Designing a minibinder against an HTH luxR-type domain-containing protein

Target sequence: MGKGRIEFRVSPNGIVYYQEDDSEEKRLTRFDHQIVDYIMSSIKNLFPGAYARLATLYKTGTTSPVIKDKEDFNVVQRFIRCNFGEHDMLTVDIDADIINFEEVKCPLRGICKDENIICKPQSVYKLSLAEKEVARLYLRGYTYTDIASVLGKSPQTIKVQLDSIKNKVGAKNCREIIKVMRVRNL

Starting binder: GLLARLVEIGRLYFTNPAKSRELADKLTSKEKLMYEDIYDVVIDAILEEEKRGMTNIATDLELVGSNLIITLKANGRTVIHIVRISPDFRRRR

This is the structural model for those sequences.
């Protein structure tokens, strides 16, 4: 998955399709191991709250490897349907190791008990709402003083928030945030 | 034929899963869909026996003619499921 682009499409019946780069669109199967394993690892590592809920819904504690594989695929499919099912924009869903989120038009918006747990999940970074706004501007190339002006805050406040973001994403310094932060647009 | 190849890949999963996954990944999209349907037959058999109390089930597969023979073993018990499959086999969901 390191250098490729993947875009998902979800049919009205919930069938997941994918397209790698400019290749032919294919139906996602549990035997597309590279994609399935990548998404599963990403869910576990980046969205632990979503994984916990998905495991409750789909994993039975079976000792059978073949049943475990099907359960893992069901987790992956549900995560894709809830987070990547809308493609009226030109933004790719996965670009190399960066995962781009976009709000899916879900008919259960406002009434789904998994809203903001499985869809639009809290990432492992646990950025506050204010930190998310700072990170979005910083990743677009704004300096901390420009960010302060845009957000109506002191430059010292932005500097403190960038240091917090750096620590939460595990970057060595603020310039490295863009290199290590895999989750975008949450 | 194609069915024999798919059943062999499925059988291999229980003894050398890394090689089985390597071979399954090389299947065409249409072949992967057919493989999913065959694999679901095996899963249904295992689930049925788990509901009846079997645990840690050792699984073997063999294709004899158009019959998929699923052998499930645990703690001295052996249960055999036989499911007819054909080249245009499809499992309804």
């Amino acid at each position: 998955m390191g250098k490729g682009r993947i875009e998902f499409r979800v049919s009205p019946n919930g069938i997941v399709y994918y397209q790698e780069d400019d290749s032919e669109e294919k139906r996602l199967t549990r035997f597309d191991h590279q994609i399935v394993d990548y998404i599963m690892s990403s869910i576990k590592n980046l969205f632990p709250g979503a994984y916990a809920r998905l495991a409750t819904l789909y994993k039975t504690g079976t000792t059978s490897p073949v049943i475990k594989d099907k359960e893992d695929f069901n987790v992956v499919q549900r995560f894709i349907r809830c987070n990547f099912g809308e493609h009226d924009m030109l933004t790719v869903d996965i670009d190399a190791d960066i995962i781009n989120f976009e709000e899916v038009k879900c008919p259960l918006r406002g009434i789904c008990k998994d809203e903001n747990i499985i869809c639009k999940p809290q990432s492992v970074y646990k950025l506050s709402l204010a930190e998310k706004e700072v990170a979005r501007l910083y990743l677009r190339g704004y300096t901390y003083t420009d960010i302060a002006s845009v957000l109506g805050k002191s430059p010292q406040t932005i500097k403190v928030q960038l240091d917090s973001i750096k620590n939460k994403v595990g970057a060595k310094n603020c310039r490295e945030i863009i290199k290590v932060m895999r989750v975008r647009n949450l | 034929g194609l069915l024999a190849r798919l059943v062999e890949i499925g059988r291999l999963y229980f003894t050398n899963p890394a090689k089985s996954r390597e071979l399954a990944d090389k299947l065409t999209s249409k072949e992967k869909l057919m493989y999913e349907d065959i694999y679901d037959v095996v899963i249904d058999a295992i689930l049925e026996e788990e509901k009846r109390g079997m645990t840690n089930i050792a699984t073997d597969l063999e294709l004899v003619g158009s019959n998929l023979i699923i052998t499930l073993k645990a703690n001295g018990r052996t249960v055999i499921h036989i499911v007819r499959i054909s080249p245009d086999f499809r499992r309804r969901r």

All structures and binding changes described here are computed predictions, not laboratory measurements.

1. The starting binder is the first template, and the edit is Ile46 to Tyr, in its third helix, where the isoleucine rests against the target's Ile67. The variant is expected to be a much weaker binder. It cannot be placed reliably on the target, so its contacts are unknown, but a long ring with a polar tip probably fits poorly where a compact aliphatic group sat.

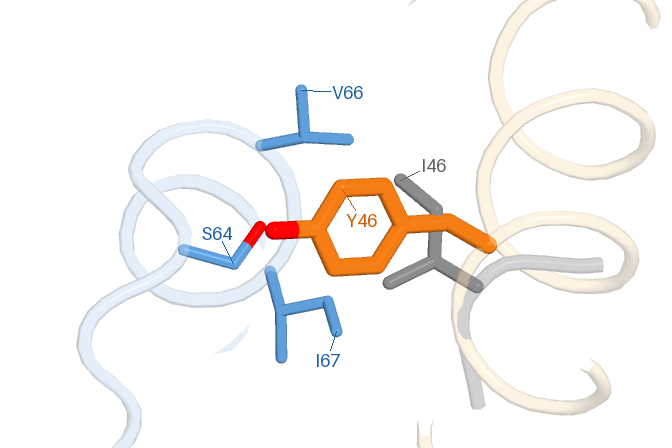
Ile46 to Tyr, with the old side chain in gray, the new one in orange and the target's Ser64, Val66 and Ile67 in blue. Here and below, any dashes link polar atoms that lie close in one sampled model; only those that persist from model to model count as bonds in the text.

2. Tyr39 to Gln, also in helix 3, replaces a ring that lies against the target's Arg30, Phe31 and Val66. A stronger binder is expected, and this design becomes the template. Gln39 still touches Phe31 and Val66 and now hydrogen bonds to Arg30. A slimmer, flexible amide may suit this boundary between charged and nonpolar surface better than a rigid ring does.

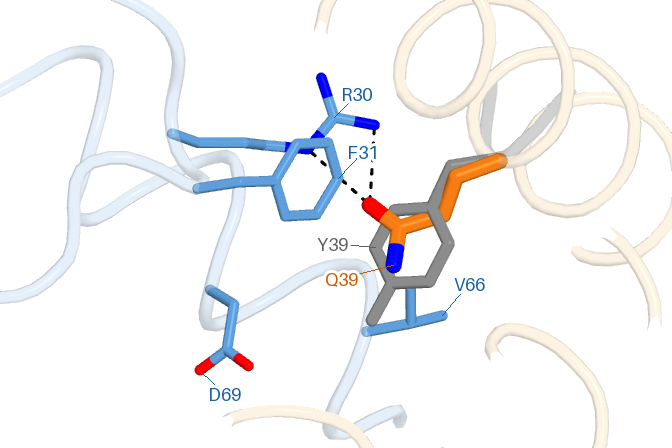
Tyr39 to Gln, with the target's Arg30, Phe31, Val66 and Asp69.

3. Ser29 to Asp puts a charge on a helix 3 residue that touches the target's Lys26. This is expected to bind far more weakly, so serine stays. Asp29 only grazes the target's Arg27. The binder's Glu36 trades its salt bridge with target Arg30 for one with Arg27, and binder Asp25 comes close to the like-charged target Asp32. The added carboxylate seems to disturb the surrounding charge pairs without finding a partner itself.

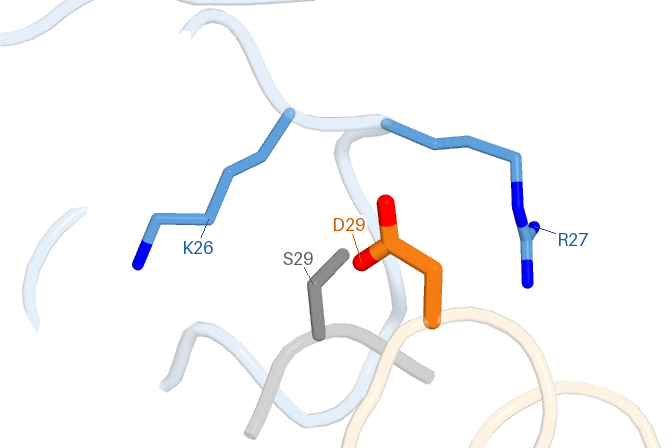
Ser29 to Asp, beside the target's Lys26 and Arg27.

4. Asp25 to Phe changes a helix 2 residue that only brushes the target's Phe31 and His33. Predicted binding is about the same, and the template is kept. The ring skims those residues and Gln34, while binder Glu36 loses its hydrogen bond to the backbone of target Arg30. The phenylalanine presumably buries too little surface here to be useful.

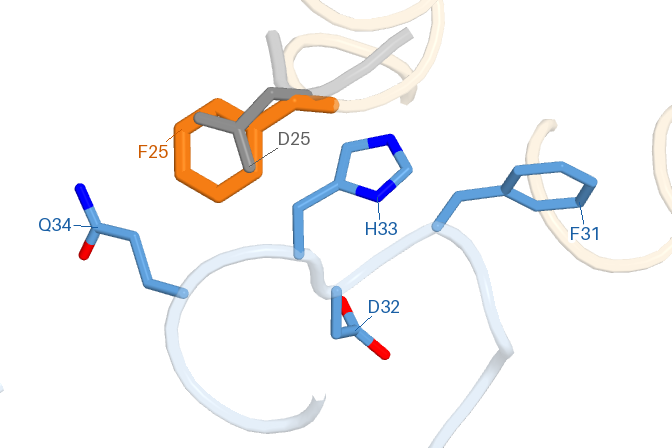
Asp25 to Phe, with the target's Phe31, Asp32, His33 and Gln34.

5. Asp25 to Ser tries a small, neutral group at the same glancing contact with the target's Phe31 and His33. Little change in binding is expected, and aspartate remains. Ser25 touches those residues just as lightly. With acidic, aromatic and small polar side chains faring alike, this position probably lies on a tolerant rim of the interface.

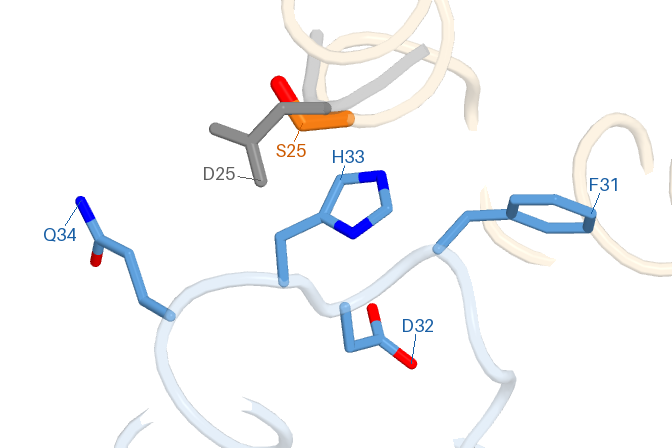
Asp25 to Ser, with the target's Phe31, Asp32, His33 and Gln34.

6. Arg21 to Lys keeps the charge of a helix 2 residue that leans on and hydrogen bonds to the target's His33 and forms a salt bridge with its Asp37. The result is expected to be a much weaker binder and is dropped. Lys21 still touches His33, but loses the hydrogen bond and pairs with target Asp69 instead. Charge alone appears insufficient, and arginine's longer reach and flat guanidinium group may be what this site needs.

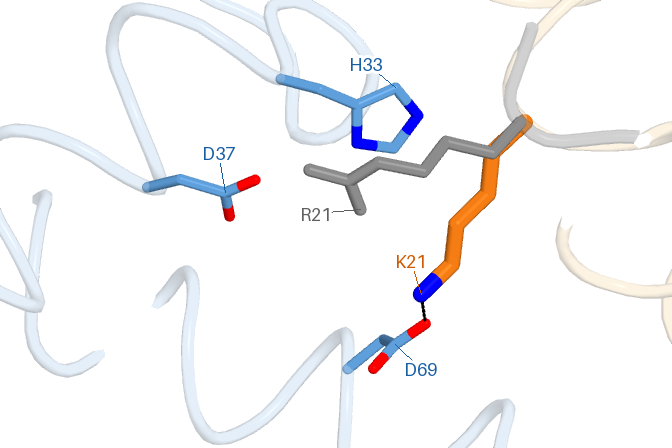
Arg21 to Lys, among the target's His33, Asp37 and Asp69.

7. Tyr35 to Trp enlarges a helix 3 ring that sits against the target's Phe31. Weaker binding is expected, so tyrosine is retained. Trp35 still meets Phe31, but binder Ala24 no longer does, and binder Gln39 loses its hydrogen bond to target Arg30. The bulkier indole may shift its neighbours, though it is unclear whether those losses explain the result.

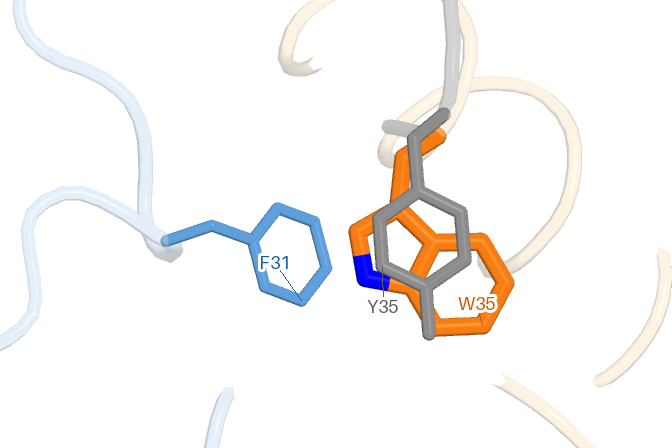
Tyr35 to Trp, next to the target's Phe31.

8. Leu33 to Lys alters a helix 3 side chain that lies along the target's Arg27 and Thr29. A far weaker binder is expected, and the template stands. Lys33 gives up that packing and places its positive charge near Arg27, so repulsion is a likely contributor. Leucine can sit beside an arginine without paying that cost.

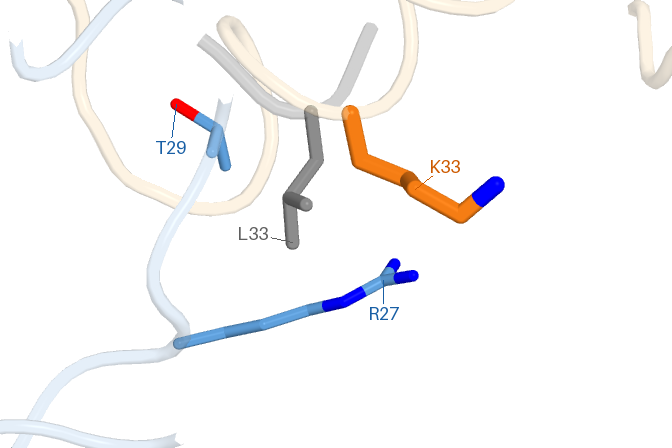
Leu33 to Lys, with the target's Arg27 and Thr29.

9. Ile43 to Thr shrinks a helix 3 residue nestled among the target's Val66, Ile67 and Lys70. This variant is expected to bind much more weakly and is set aside. No dependable bound arrangement emerges, so there are no new contacts to read. Threonine keeps the branched shape but is shorter and carries a hydroxyl, which probably leaves this nonpolar patch poorly covered.

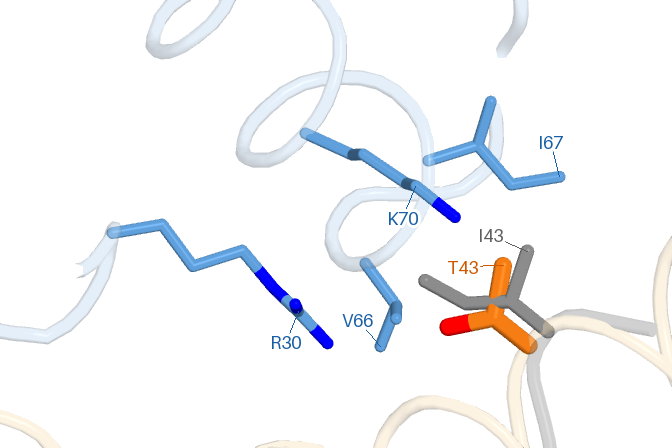
Ile43 to Thr, with the target's Arg30, Val66, Ile67 and Lys70.

10. Lys32 to His replaces a helix 3 residue that touches the target's Thr29 and Phe31 and makes a salt bridge with its Asp32. The expectation is a much weaker binder, so lysine stays. His32 keeps the contacts with Thr29 and Phe31 but not the salt bridge, while the binder's Ala24 and Leu33 lose touch with Phe31 and Thr29, respectively. Being shorter and mostly uncharged, histidine is likely a poor partner for the aspartate.

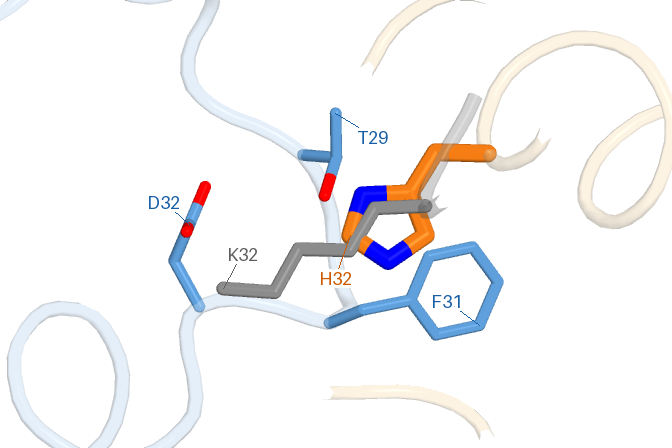
Lys32 to His, with the target's Thr29, Phe31 and Asp32.

11. Ile43 to Phe puts an aromatic ring where isoleucine meets the target's Val66, Ile67 and Lys70. Binding is expected to be far weaker, and the edit is discarded. The placement on the target is too uncertain to interpret. Taken with the threonine result, this suggests that the site selects for size and shape as well as nonpolar character.

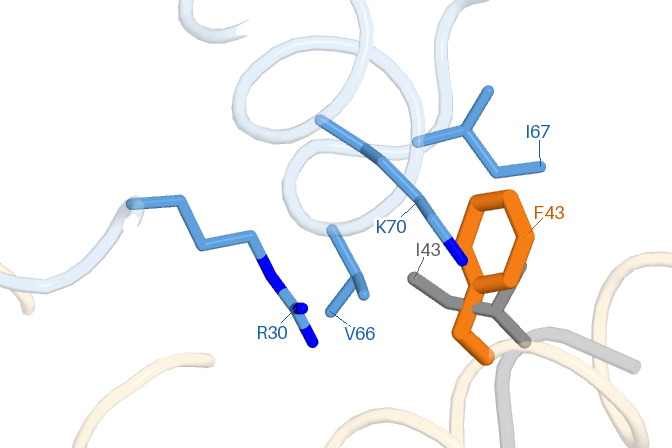
Ile43 to Phe, with the target's Arg30, Val66, Ile67 and Lys70.

12. Tyr13 to Lys is in helix 1, where the tyrosine contacts the target's Pro65, Val66 and Asp69, hydrogen bonding to Asp69 and to the backbone of Pro65 and Val66. The design is expected to be a stronger binder and becomes the template, with Gln39 carried along. Lys13 stays against Pro65 and forms a salt bridge with Asp69. The binder's Phe14 now also reaches Pro65, and its Asp25 hydrogen bonds to target His33. The new charge pair and these adjustments plausibly outweigh the losses, which include the hydrogen bonds from binder Arg21 to His33 and from Gln39 to target Arg30.

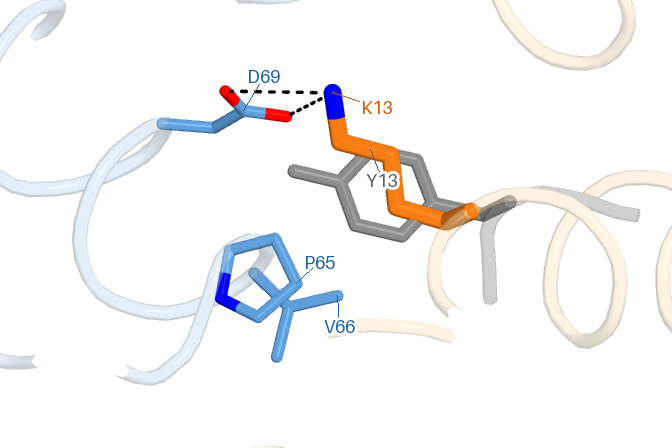
Tyr13 to Lys, with the target's Pro65, Val66 and Asp69.

13. Glu36 to Gln neutralises a helix 3 residue that lies across the target's Thr29, Arg30 and Phe31, holding Arg30 through a salt bridge and hydrogen bonds involving each residue's backbone. The variant is expected to bind about as well as the template, which is kept. Gln36 loses the salt bridge but preserves the packing and the hydrogen bond to the Arg30 backbone, and binder Gln39 regains its hydrogen bond to Arg30. Shape and hydrogen bonding may count for more than charge here, or Gln39 may be compensating.

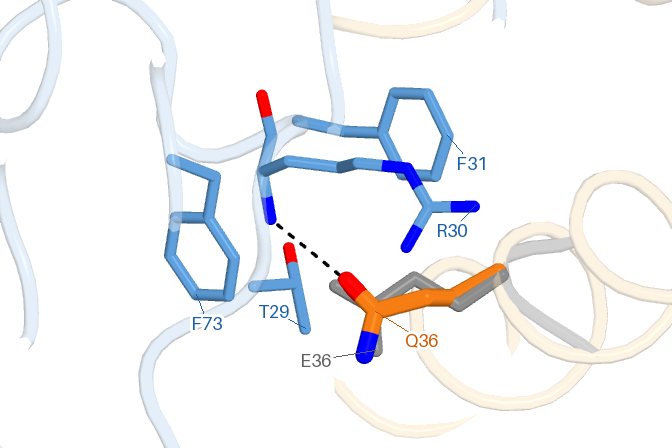
Glu36 to Gln, with the target's Thr29, Arg30, Phe31 and Phe73.

14. Asp40 to Asn removes the charge one turn further along helix 3, where the aspartate forms salt bridges with the target's Arg30 and Lys70. A weaker binder is expected, and aspartate is retained. Asn40 manages only a hydrogen bond to Arg30, and the binder's Lys32, Leu33 and Glu36 all lose contact with target Thr29. A negative charge between those basic side chains probably helps to seat the helix.

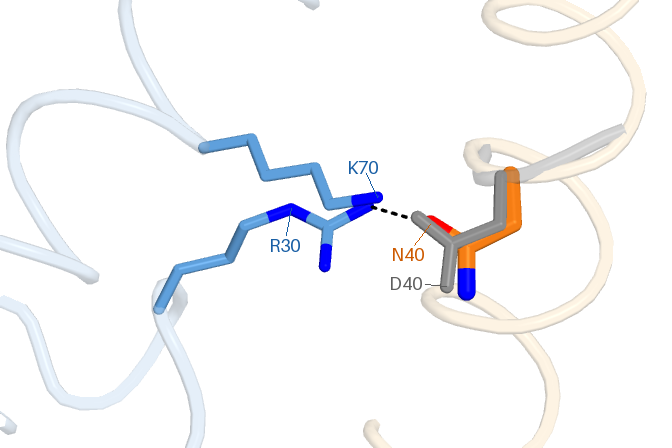
Asp40 to Asn, with the target's Arg30 and Lys70.

15. Glu36 to Trp substitutes a large ring for the glutamate that spans the target's Thr29, Arg30 and Phe31 and pairs with Arg30. This is expected to be a much weaker binder and is not adopted. It yields no trustworthy complex from which to read contacts. Since glutamine is tolerated, the indole's bulk and different hydrogen bonding are likelier causes than the missing charge.

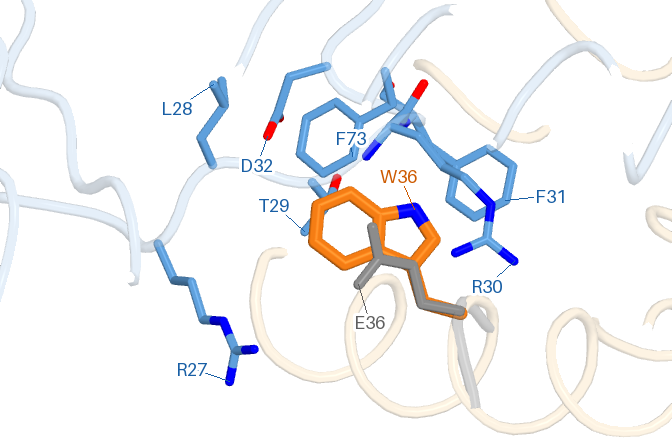
Glu36 to Trp, laid onto the template's pose, with the target's Arg27 through Asp32 and Phe73.

The best design overall is the template from trial 12, which carries Tyr39 to Gln and Tyr13 to Lys. It is expected to be a much stronger binder than the starting design, and its interface is predicted with confidence.

Final binder: GLLARLVEIGRLKFTNPAKSRELADKLTSKEKLMYEDIQDVVIDAILEEEKRGMTNIATDLELVGSNLIITLKANGRTVIHIVRISPDFRRRR

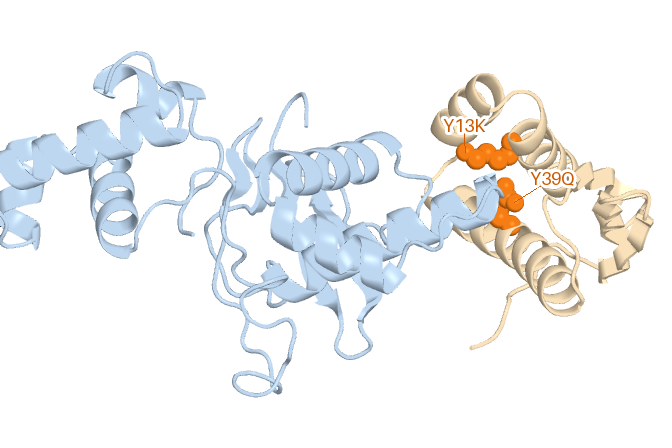
The whole final complex, with the target in pale blue, the binder in pale orange and the changed side chains, Lys13 and Gln39, as orange spheres.

The predictions favor a binder whose third helix spans the target's loop around Arg30 and Phe31 and its nonpolar patch at Val66 and Ile67. That patch suits medium-sized aliphatic side chains, as in binder Ile43 and Ile46. Along the loop, the favored binder residues are leucine at 33, tyrosine rather than tryptophan at 35, glutamate or glutamine at 36 and glutamine at 39. Around these, the predictions reward matched charges: binder Lys13 with target Asp69, binder Arg21 with target Asp37, binder Lys32 with target Asp32, and binder Asp40 with target Arg30 and Lys70.

Binder position 25 appears tolerant. Elsewhere on the binder, the predictions argue against aromatic rings at 36, 43 and 46, threonine at 43, aspartate at 29, lysine at 21 or 33, and giving up the charge at 32 or 40.